A tryptophan near the end of the target chain offers a binder its broad, flat ring, amid helices rich in leucine, isoleucine and methionine. The target is a DUF4277 domain-containing protein from Cyanophyceae, possibly just one domain of it, and the binder is a 112-residue nanobody. Every structure and binding effect here is a computational prediction, not a laboratory measurement.

Target sequence: MAHLPQQIISERIDDVVLLLEVMKKMGLPEILNQYLPRHWKQEGLDWGWVACIWLSYIISQGDHRKVRVREWVEQRHYTIEQVCGIKIRETDFTDDRLGILLKRLSKPETWK

Starting nanobody: EVQLVESGGGLVQAGGSLRLSCVASGITSGLNFMAWYRQPPGNERDWVATIIIPVKLYADSVKGRFTVSRDNAKNTLYLQMNSLEPEDTATYYCWDILKNIWGQGTLVTVSS

Co-folded model of the target and the binder:
């Protein structure tokens, strides 16, 4: 009966699922895509989904640092894909990719 | 540089209401990615609410009781807190997610 570590891990995964489901149902990825259009040559996730998954990391971990996001996503890869109905590539959450995202989100012209 | 200053905290009876303000000074990107966190006495900081453009996200413990909003003309983020419970006692912080800047906090005490 004392499976507390396993239950804690499951509950943290469930919290991520709930957060992503809410973001999906509210249309947040689609809203962000309107401000962050993907270049036609760009492969991988639309910027809206990259942003939403990154925000889920920030909210769940209280950590703004980009360097740990990739590991966090990898540990939850299957769950995120199933909940969101997306395909995550190994390069979608690199420091370079997240750096590009942060730079775009920080520009005032993005939001005009 | 951006600075965030919270205000509106104080002592309130259970069941009461408070509205917290977070005034941003300096050049902002329109308060597009903002959050409220709280730190109960002797405990870790907990997520309360996030506002991302028109989308608002809430922790389960405050859903239906708290409302986040903003007034861009005044560079101010608000947290309306209704039906307050003693468990809501904490120092409340606002956070500019994109700039990774925290305010100094405002104390809310809910007495039974």
């Amino acid at each position: 009966m004392a499976h507390l570590p396993q239950q804690i891990i499951s509950e943290r995964i469930d919290d991520v699922v709930l957060l992503l489901e809410v973001m999906k149902k509210m249309g947040l990825p689609e809203i962000l895509n309107q401000y962050l259009p993907r270049h036609w040559k760009q492969e991988g996730l639309d910027w809206g989904w990259v942003a939403c998954i990154w925000l889920s990391y920030i909210i769940s971990q209280g950590d703004h640092r980009k360097v740990r996001v990739r590991e966090w996503v990898e540990q939850r890869h299957y769950t995120i894909e199933q909940v969101c109905g997306i395909k995550i590539r190994e390069t979608d959450f690199t420091d370079d990719r997240l750096g590009i995202l942060l730079k775009r989100l920080s520009k005032p012209e993005t939001w005009k | 540089e951006v600075q965030l200053v919270e205000s509106g905290g104080g002592l309130v009876q259970a069941g009461g209401s408070l509205r917290l303000s977070c005034v941003a000074s300096g050049i902002t990107s329109g308060l597009n990615f903002m959050a409220w966190y709280r730190q109960p006495p002797g405990n870790e900081r907990d997520w309360v609410a996030t506002i991302i453009i028109p989308v608002k996200l809430y922790a389960d413990s405050v859903k239906g009781r708290f409302t986040v909003s903003r007034d861009n003309a005044k560079n101010t983020l608000y947290l309306q807190m209704n039906s307050l419970e003693p468990e809501d006692t904490a120092t409340y912080y606002c956070w500019d997610i994109l700039k990774n800047i925290w305010g100094q906090g405002t104390l809310v005490t809910v007495s039974s």

Numbering runs sequentially along each chain rather than following an antibody scheme. In the starting model, the nanobody's F33 in CDR1 and I53 in CDR2 both meet that tryptophan, the target's W111. Framework residue W47 rests on the target's L19 and I59, while CDR3 reaches its I58, H64 and L105. Every substitution is in the nanobody, and each variant is built on the baseline, the best design so far.

What happens to binding if we go with F33Y, K56V and L57T?

Result: Predicted binding gets much weaker. In the baseline, F33 sits against the target's L55, L105 and W111, while in CDR2, K56 grazes its M26 and L57 rests on its V22. Tyrosine and threonine bring hydroxyls to greasy surfaces, a plausible cost, but the variant cannot be placed reliably and no single substitution can be blamed.

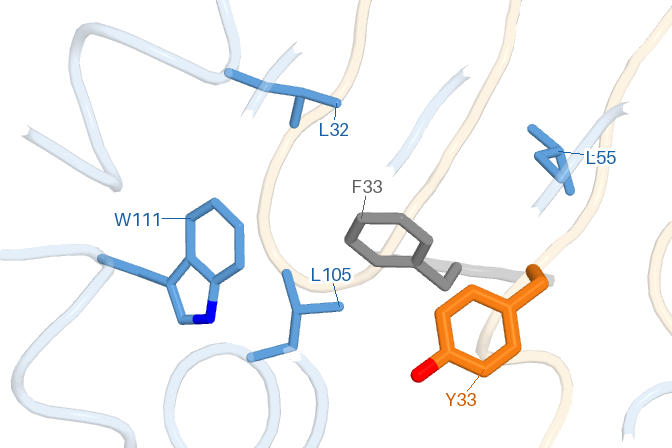
F33Y beside the target's L32, L55, L105 and W111, with the old side chain gray, the new one orange and target residues blue. Throughout, dashed lines are the polar contacts of just the one model drawn; the text counts only contacts that most of the models share.

Would you expect N32K with L57T to help this binder engage the target?

Result: No, it should hinder engagement badly. N32 in CDR1 only brushes the target's W111, and the model finds no dependable pose with lysine there. Threonine at 57 again offers the target's V22 less hydrocarbon than leucine does, which makes it a suspect, though it has not been tested alone.

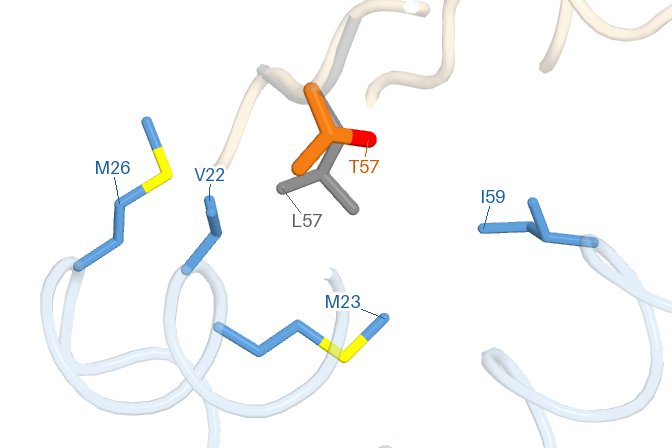
L57T, with the variant laid onto the earlier design's pose, near the target's V22, M23, M26 and I59.

Does K56P weaken or strengthen binding to the target?

Result: It weakens predicted binding. The lysine has only a glancing contact with the target's M26, yet replacing it leaves the pose uncertain, so contacts explain little. Proline removes a charge and restricts the backbone, and either might matter in this version of CDR2.

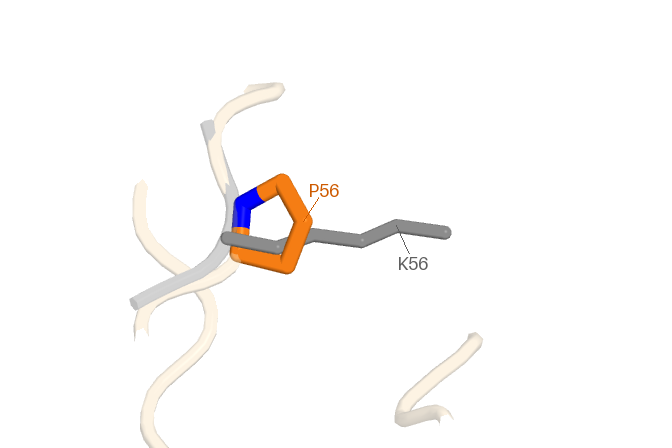
K56P, with no target residue close enough to be drawn.

What happens to binding if we go with N100D?

Result: Binding is predicted to weaken. N100 in CDR3 lies against the target's H64, and with aspartate the complex no longer settles into a clear arrangement. The two side chains are nearly the same shape, so the negative charge or the lost amide hydrogen-bond donor is the likely issue.

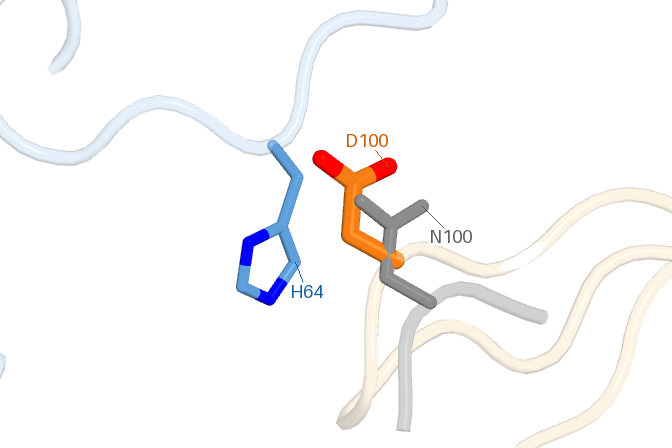
N100D next to the target's H64.

Would you expect I52V, P54L and L57K together to help engagement?

Result: No, the model expects them to hinder it severely. These CDR2 positions all face hydrophobic target residues: I52 meets L28 and L55, P54 skims I31, and L57 meets V22. A charged lysine seems the least suitable newcomer, but with three substitutions and no trustworthy pose, that remains an inference.

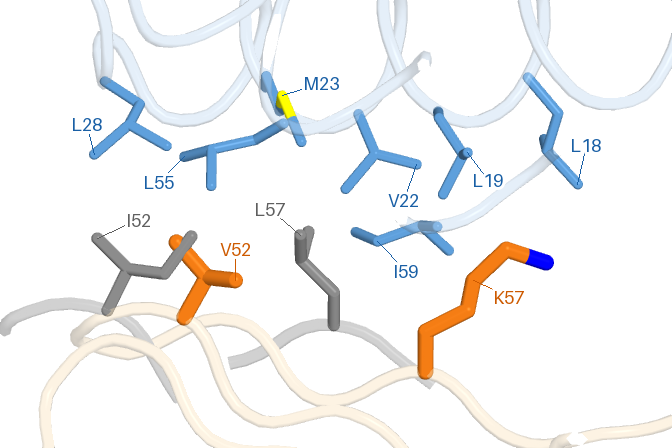
L57K and I52V near the target's L19, V22, M23, L28, L55 and I59.

Does L98I weaken or strengthen binding?

Result: It strengthens predicted binding. Leucine at this CDR3 position touches the target's L105, and isoleucine keeps that contact while adding S106. The two are equally large and similarly greasy, so branching closer to the backbone probably fits this stretch of helix better. L98I joins the baseline.

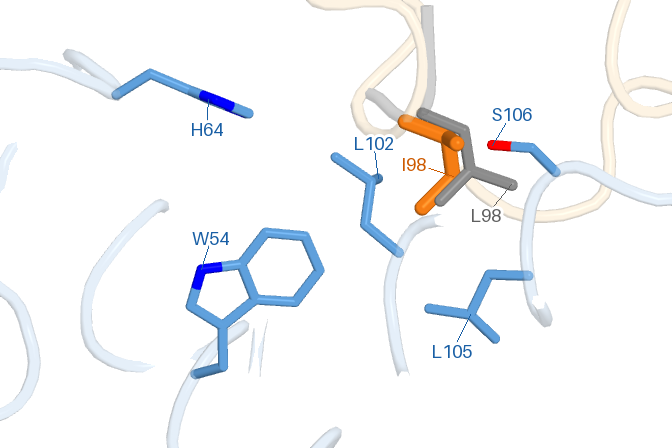
L98I among the target's W54, H64, L102, L105 and S106.

What happens to binding if we go with L57M and I97L?

Result: It improves in the prediction. L57 now rests on the target's V22 and M23, and the longer, flexible methionine extends to L19 as well. In CDR3, leucine at 97 gives up the target's I58 but keeps L55 and a backbone hydrogen bond to H64. The nanobody's Y37 and W95 also pick up the target's G62, with W95 adding D63. The substitutions share the credit, and both are carried forward.

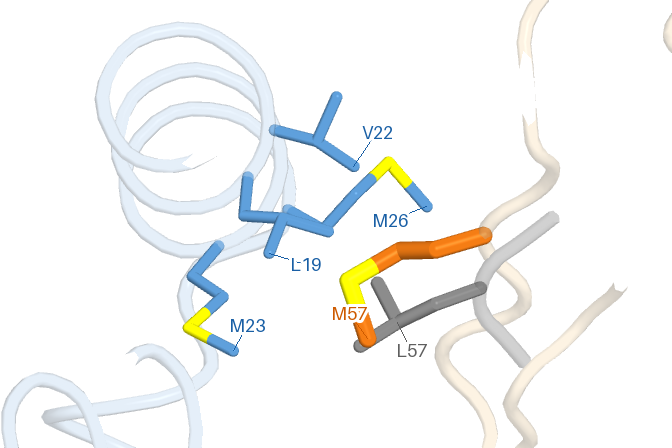
L57M beside the target's L19, V22, M23 and M26.

Would you expect L31G and L97I to help this binder engage the target?

Result: No, predicted engagement suffers greatly. Position 31 in CDR1 has no lasting target contact before or after. Isoleucine at 97 trades the target's L55 for I58 and retains the hydrogen bond to H64. Elsewhere, the nanobody's F33 loses the target's L32, and W95 loses D63 and H64. Glycine may loosen CDR1, though its effect cannot be separated from the change at 97.

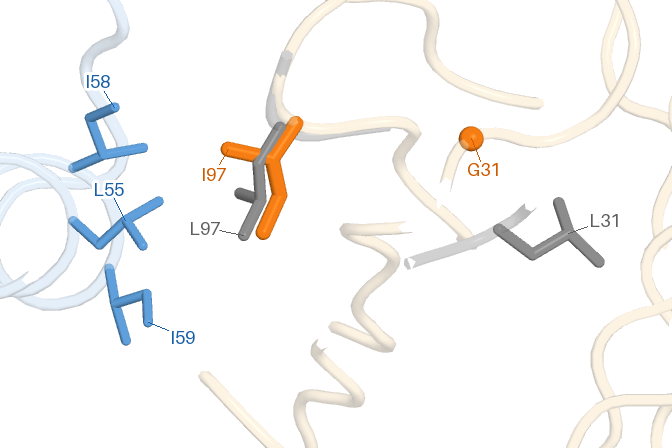
L97I and L31G, with the target's L55, I58 and I59.

Does combining N32D, I53V and I98L weaken or strengthen binding?

Result: It weakens modelled binding sharply, leaving no credible pose. Aspartate puts a charge at a position that grazes the target's W111. Valine shortens I53, which spans the target's I31, Y35 and W111, and I98L undoes the earlier gain beside L105 and S106. Any of these could contribute.

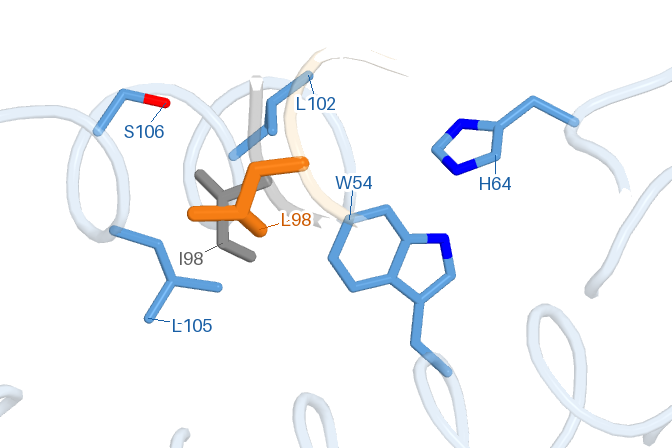
I98L near the target's W54, H64, L102, L105 and S106.

What happens to binding if we go with F33Y alone?

Result: Predicted binding falls steeply. F33 nestles among the target's L32, L55, L105 and W111, and one added hydroxyl is enough to cost the model its confidence in the pose. The pocket probably has neither room nor a hydrogen-bond partner for that group. This could also account for the earlier variant containing F33Y.

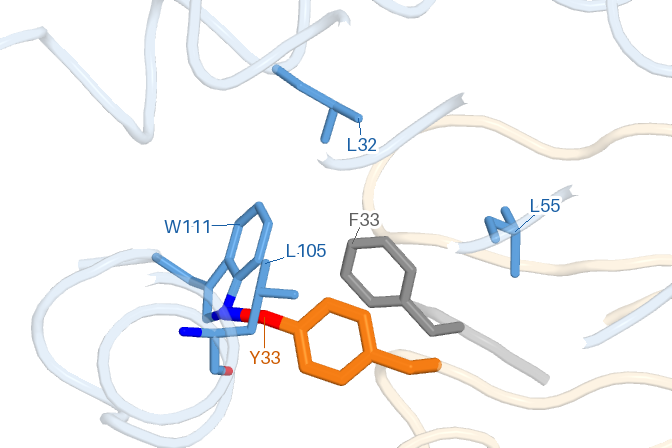
F33Y surrounded by the target's L32, L55, L105 and W111.

Would you expect I53V, K56P and I98L to help engagement?

Result: No, they should hinder it considerably. Valine at 53 keeps the target's W111 but lets go of I31 and Y35, while leucine at 98 holds L105 and exchanges S106 for L102. Position 56 makes no regular contact either way. The nanobody's F33, Y37 and P54 also lose the target's L32, G62 and I31, respectively, suggesting a looser fit overall.

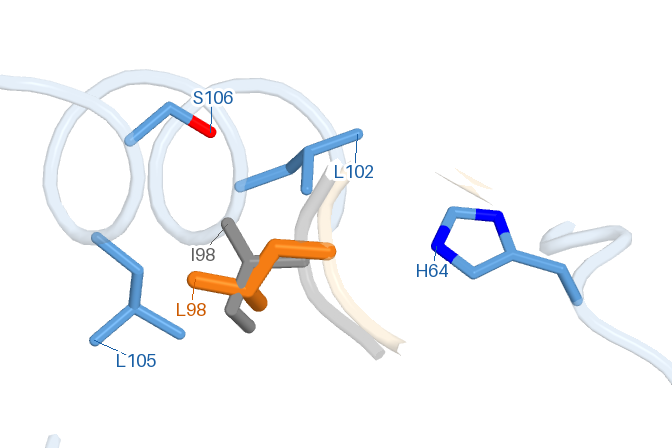
I98L alongside the target's H64, L102, L105 and S106.

Does the set S29A, I52L and L97P weaken or strengthen binding?

Result: It greatly weakens predicted binding, and the new contacts cannot be read with confidence. S29 in CDR1 only skims the target's L105 and W111, while I52 lies on its L28 and L55. L97 meets the target's L55 and bonds to H64 through its backbone. Proline lacks a backbone NH and could distort that arrangement, though it is only one of three candidates.

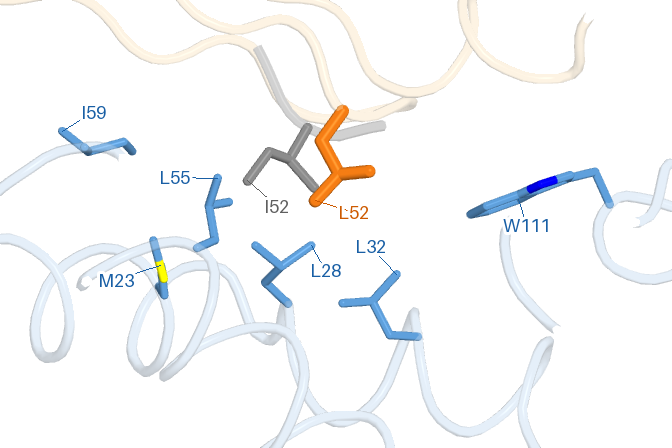
I52L among the target's M23, L28, L32, L55, I59 and W111.

What happens to binding if we go with I52V, K56P and L97I?

Result: It is predicted to improve. The smaller valine keeps the target's L28 and releases L55, and proline just brushes V22. Isoleucine at 97 leaves the target's L55 and the H64 hydrogen bond for W54, which the nanobody's I98 now touches too. The nanobody's Y37 loses its hydrogen bond to the target's I59 backbone and its G62 contact, and T50 slips off I59.

Hydrophobic packing on the target's W54 ring may outweigh those losses. Each substitution has appeared in a poorer variant, so their value seems to depend on context. All three enter the baseline.

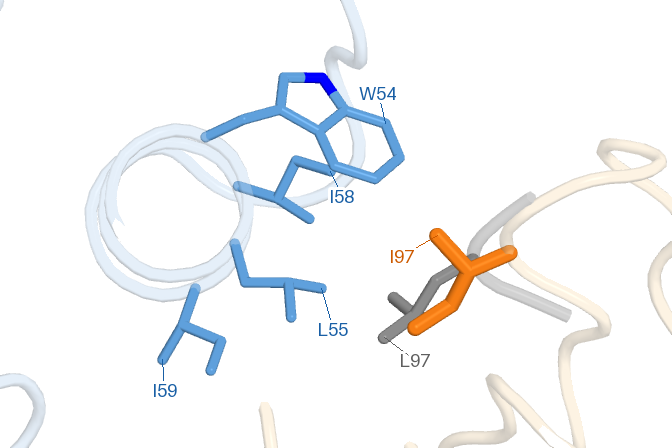
L97I near the target's W54, L55, I58 and I59.

Would you expect S29Y, P54Q and M57L to help this binder engage the target?

Result: Yes, they should help. Serine at 29 now touches the target's P108, whereas the larger tyrosine lies against S106 and makes a backbone hydrogen bond to W111. Glutamine at 54 gives up the target's I31, and position 57 holds M23 with either side chain. The nanobody's V52 gains the target's L32, while I53 loses I31 and I98 loses W54. The new CDR1 contacts are an appealing explanation, but tyrosine is not tested alone. All three are kept.

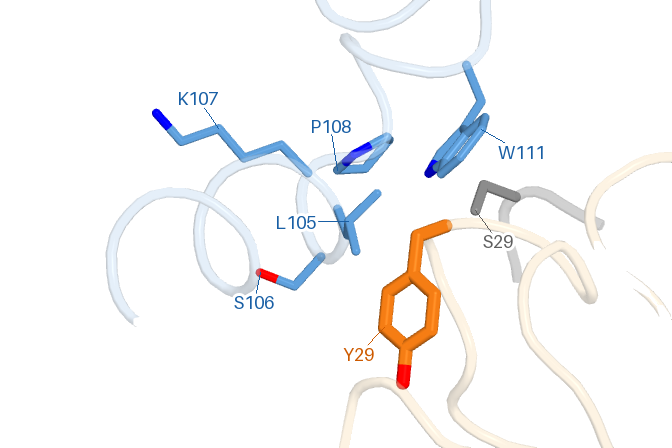
S29Y beside the target's L105, S106, K107, P108 and W111.

Does I53L with P56S weaken or strengthen binding?

Result: It weakens binding in the model. Locally little changes: position 53 still meets the target's Y35 and W111, and 56 still grazes M26. Farther off, the nanobody's Y29 shifts to the target's P108, losing S106 and the W111 hydrogen bond, and V52 loses L32. The nanobody's Q54 gains the target's I31 and I98 regains W54, apparently without making up the difference.

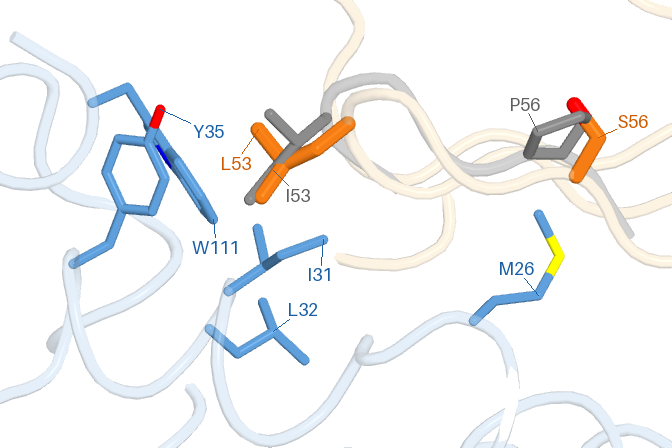
I53L and P56S near the target's M26, I31, L32, Y35 and W111.

What happens to binding if we go with Y29W and T50D?

Result: Predicted binding gets far weaker, with no reliable pose. Tryptophan may be too bulky where Y29 meets the target's S106 and W111. Aspartate at 50 in CDR2 puts a charge where threonine lightly touches the target's hydrophobic I59. Either could be responsible.

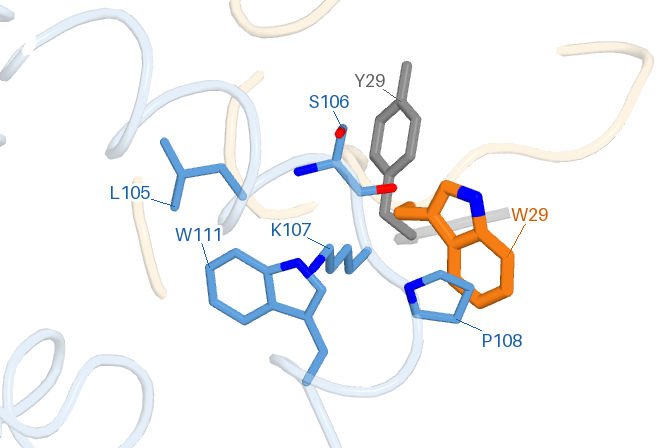
Y29W, with the variant laid onto the earlier design's pose, beside the target's L105, S106, K107, P108 and W111.

The best design overall is the variant that introduced S29Y, P54Q and M57L. Its modelled interface is confident, and it is predicted to bind far better than the start. Positions 57 and 97 have returned to their original residues, leaving S29Y, I52V, P54Q, K56P and L98I as the net changes.

Final nanobody: EVQLVESGGGLVQAGGSLRLSCVASGITYGLNFMAWYRQPPGNERDWVATIVIQVPLYADSVKGRFTVSRDNAKNTLYLQMNSLEPEDTATYYCWDIIKNIWGQGTLVTVSS

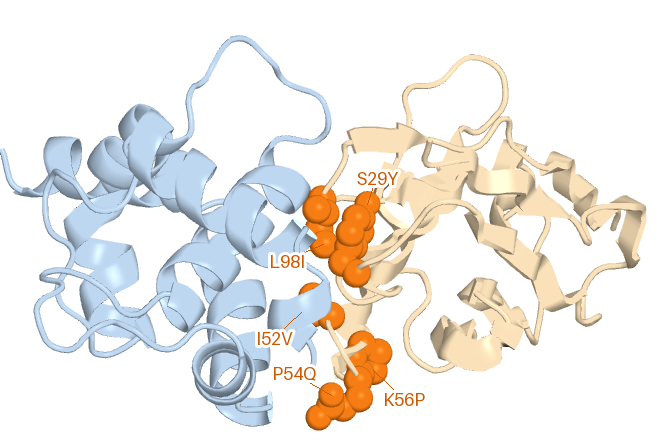
The whole final complex, with the target pale blue, the binder pale orange and side chains that differ from the start as orange spheres.

For this target, the predictions favor a closely fitted hydrophobic surface. At its center they favor phenylalanine at 33, against the target's L32, W54, L105 and W111. The nanobody's N32 and I53 also flank W111, with I53 reaching the target's Y35, and Y29 adds a backbone hydrogen bond to W111 and a contact with S106.

Around that center, the preference is for aliphatic side chains: V52 on the target's L28 and L32, V55 on M26 and L28, leucine or methionine at 57 on M23, I97 on W54, and I98 on L105 and S106. The nanobody's W47 and W95 cover the target's I59 and I58, though neither was varied.

The clearest things to avoid are tyrosine at 33, aspartate at 100 and leucine in place of isoleucine at 98. Polar residues at 57, charges at 32 or 50 and replacements for I53 also look unfavorable, but only on the evidence of combined substitutions. Proline at 56 is disfavored alone in the starting design yet appears in the best one, so the predictions favor judging it together with the rest of the interface.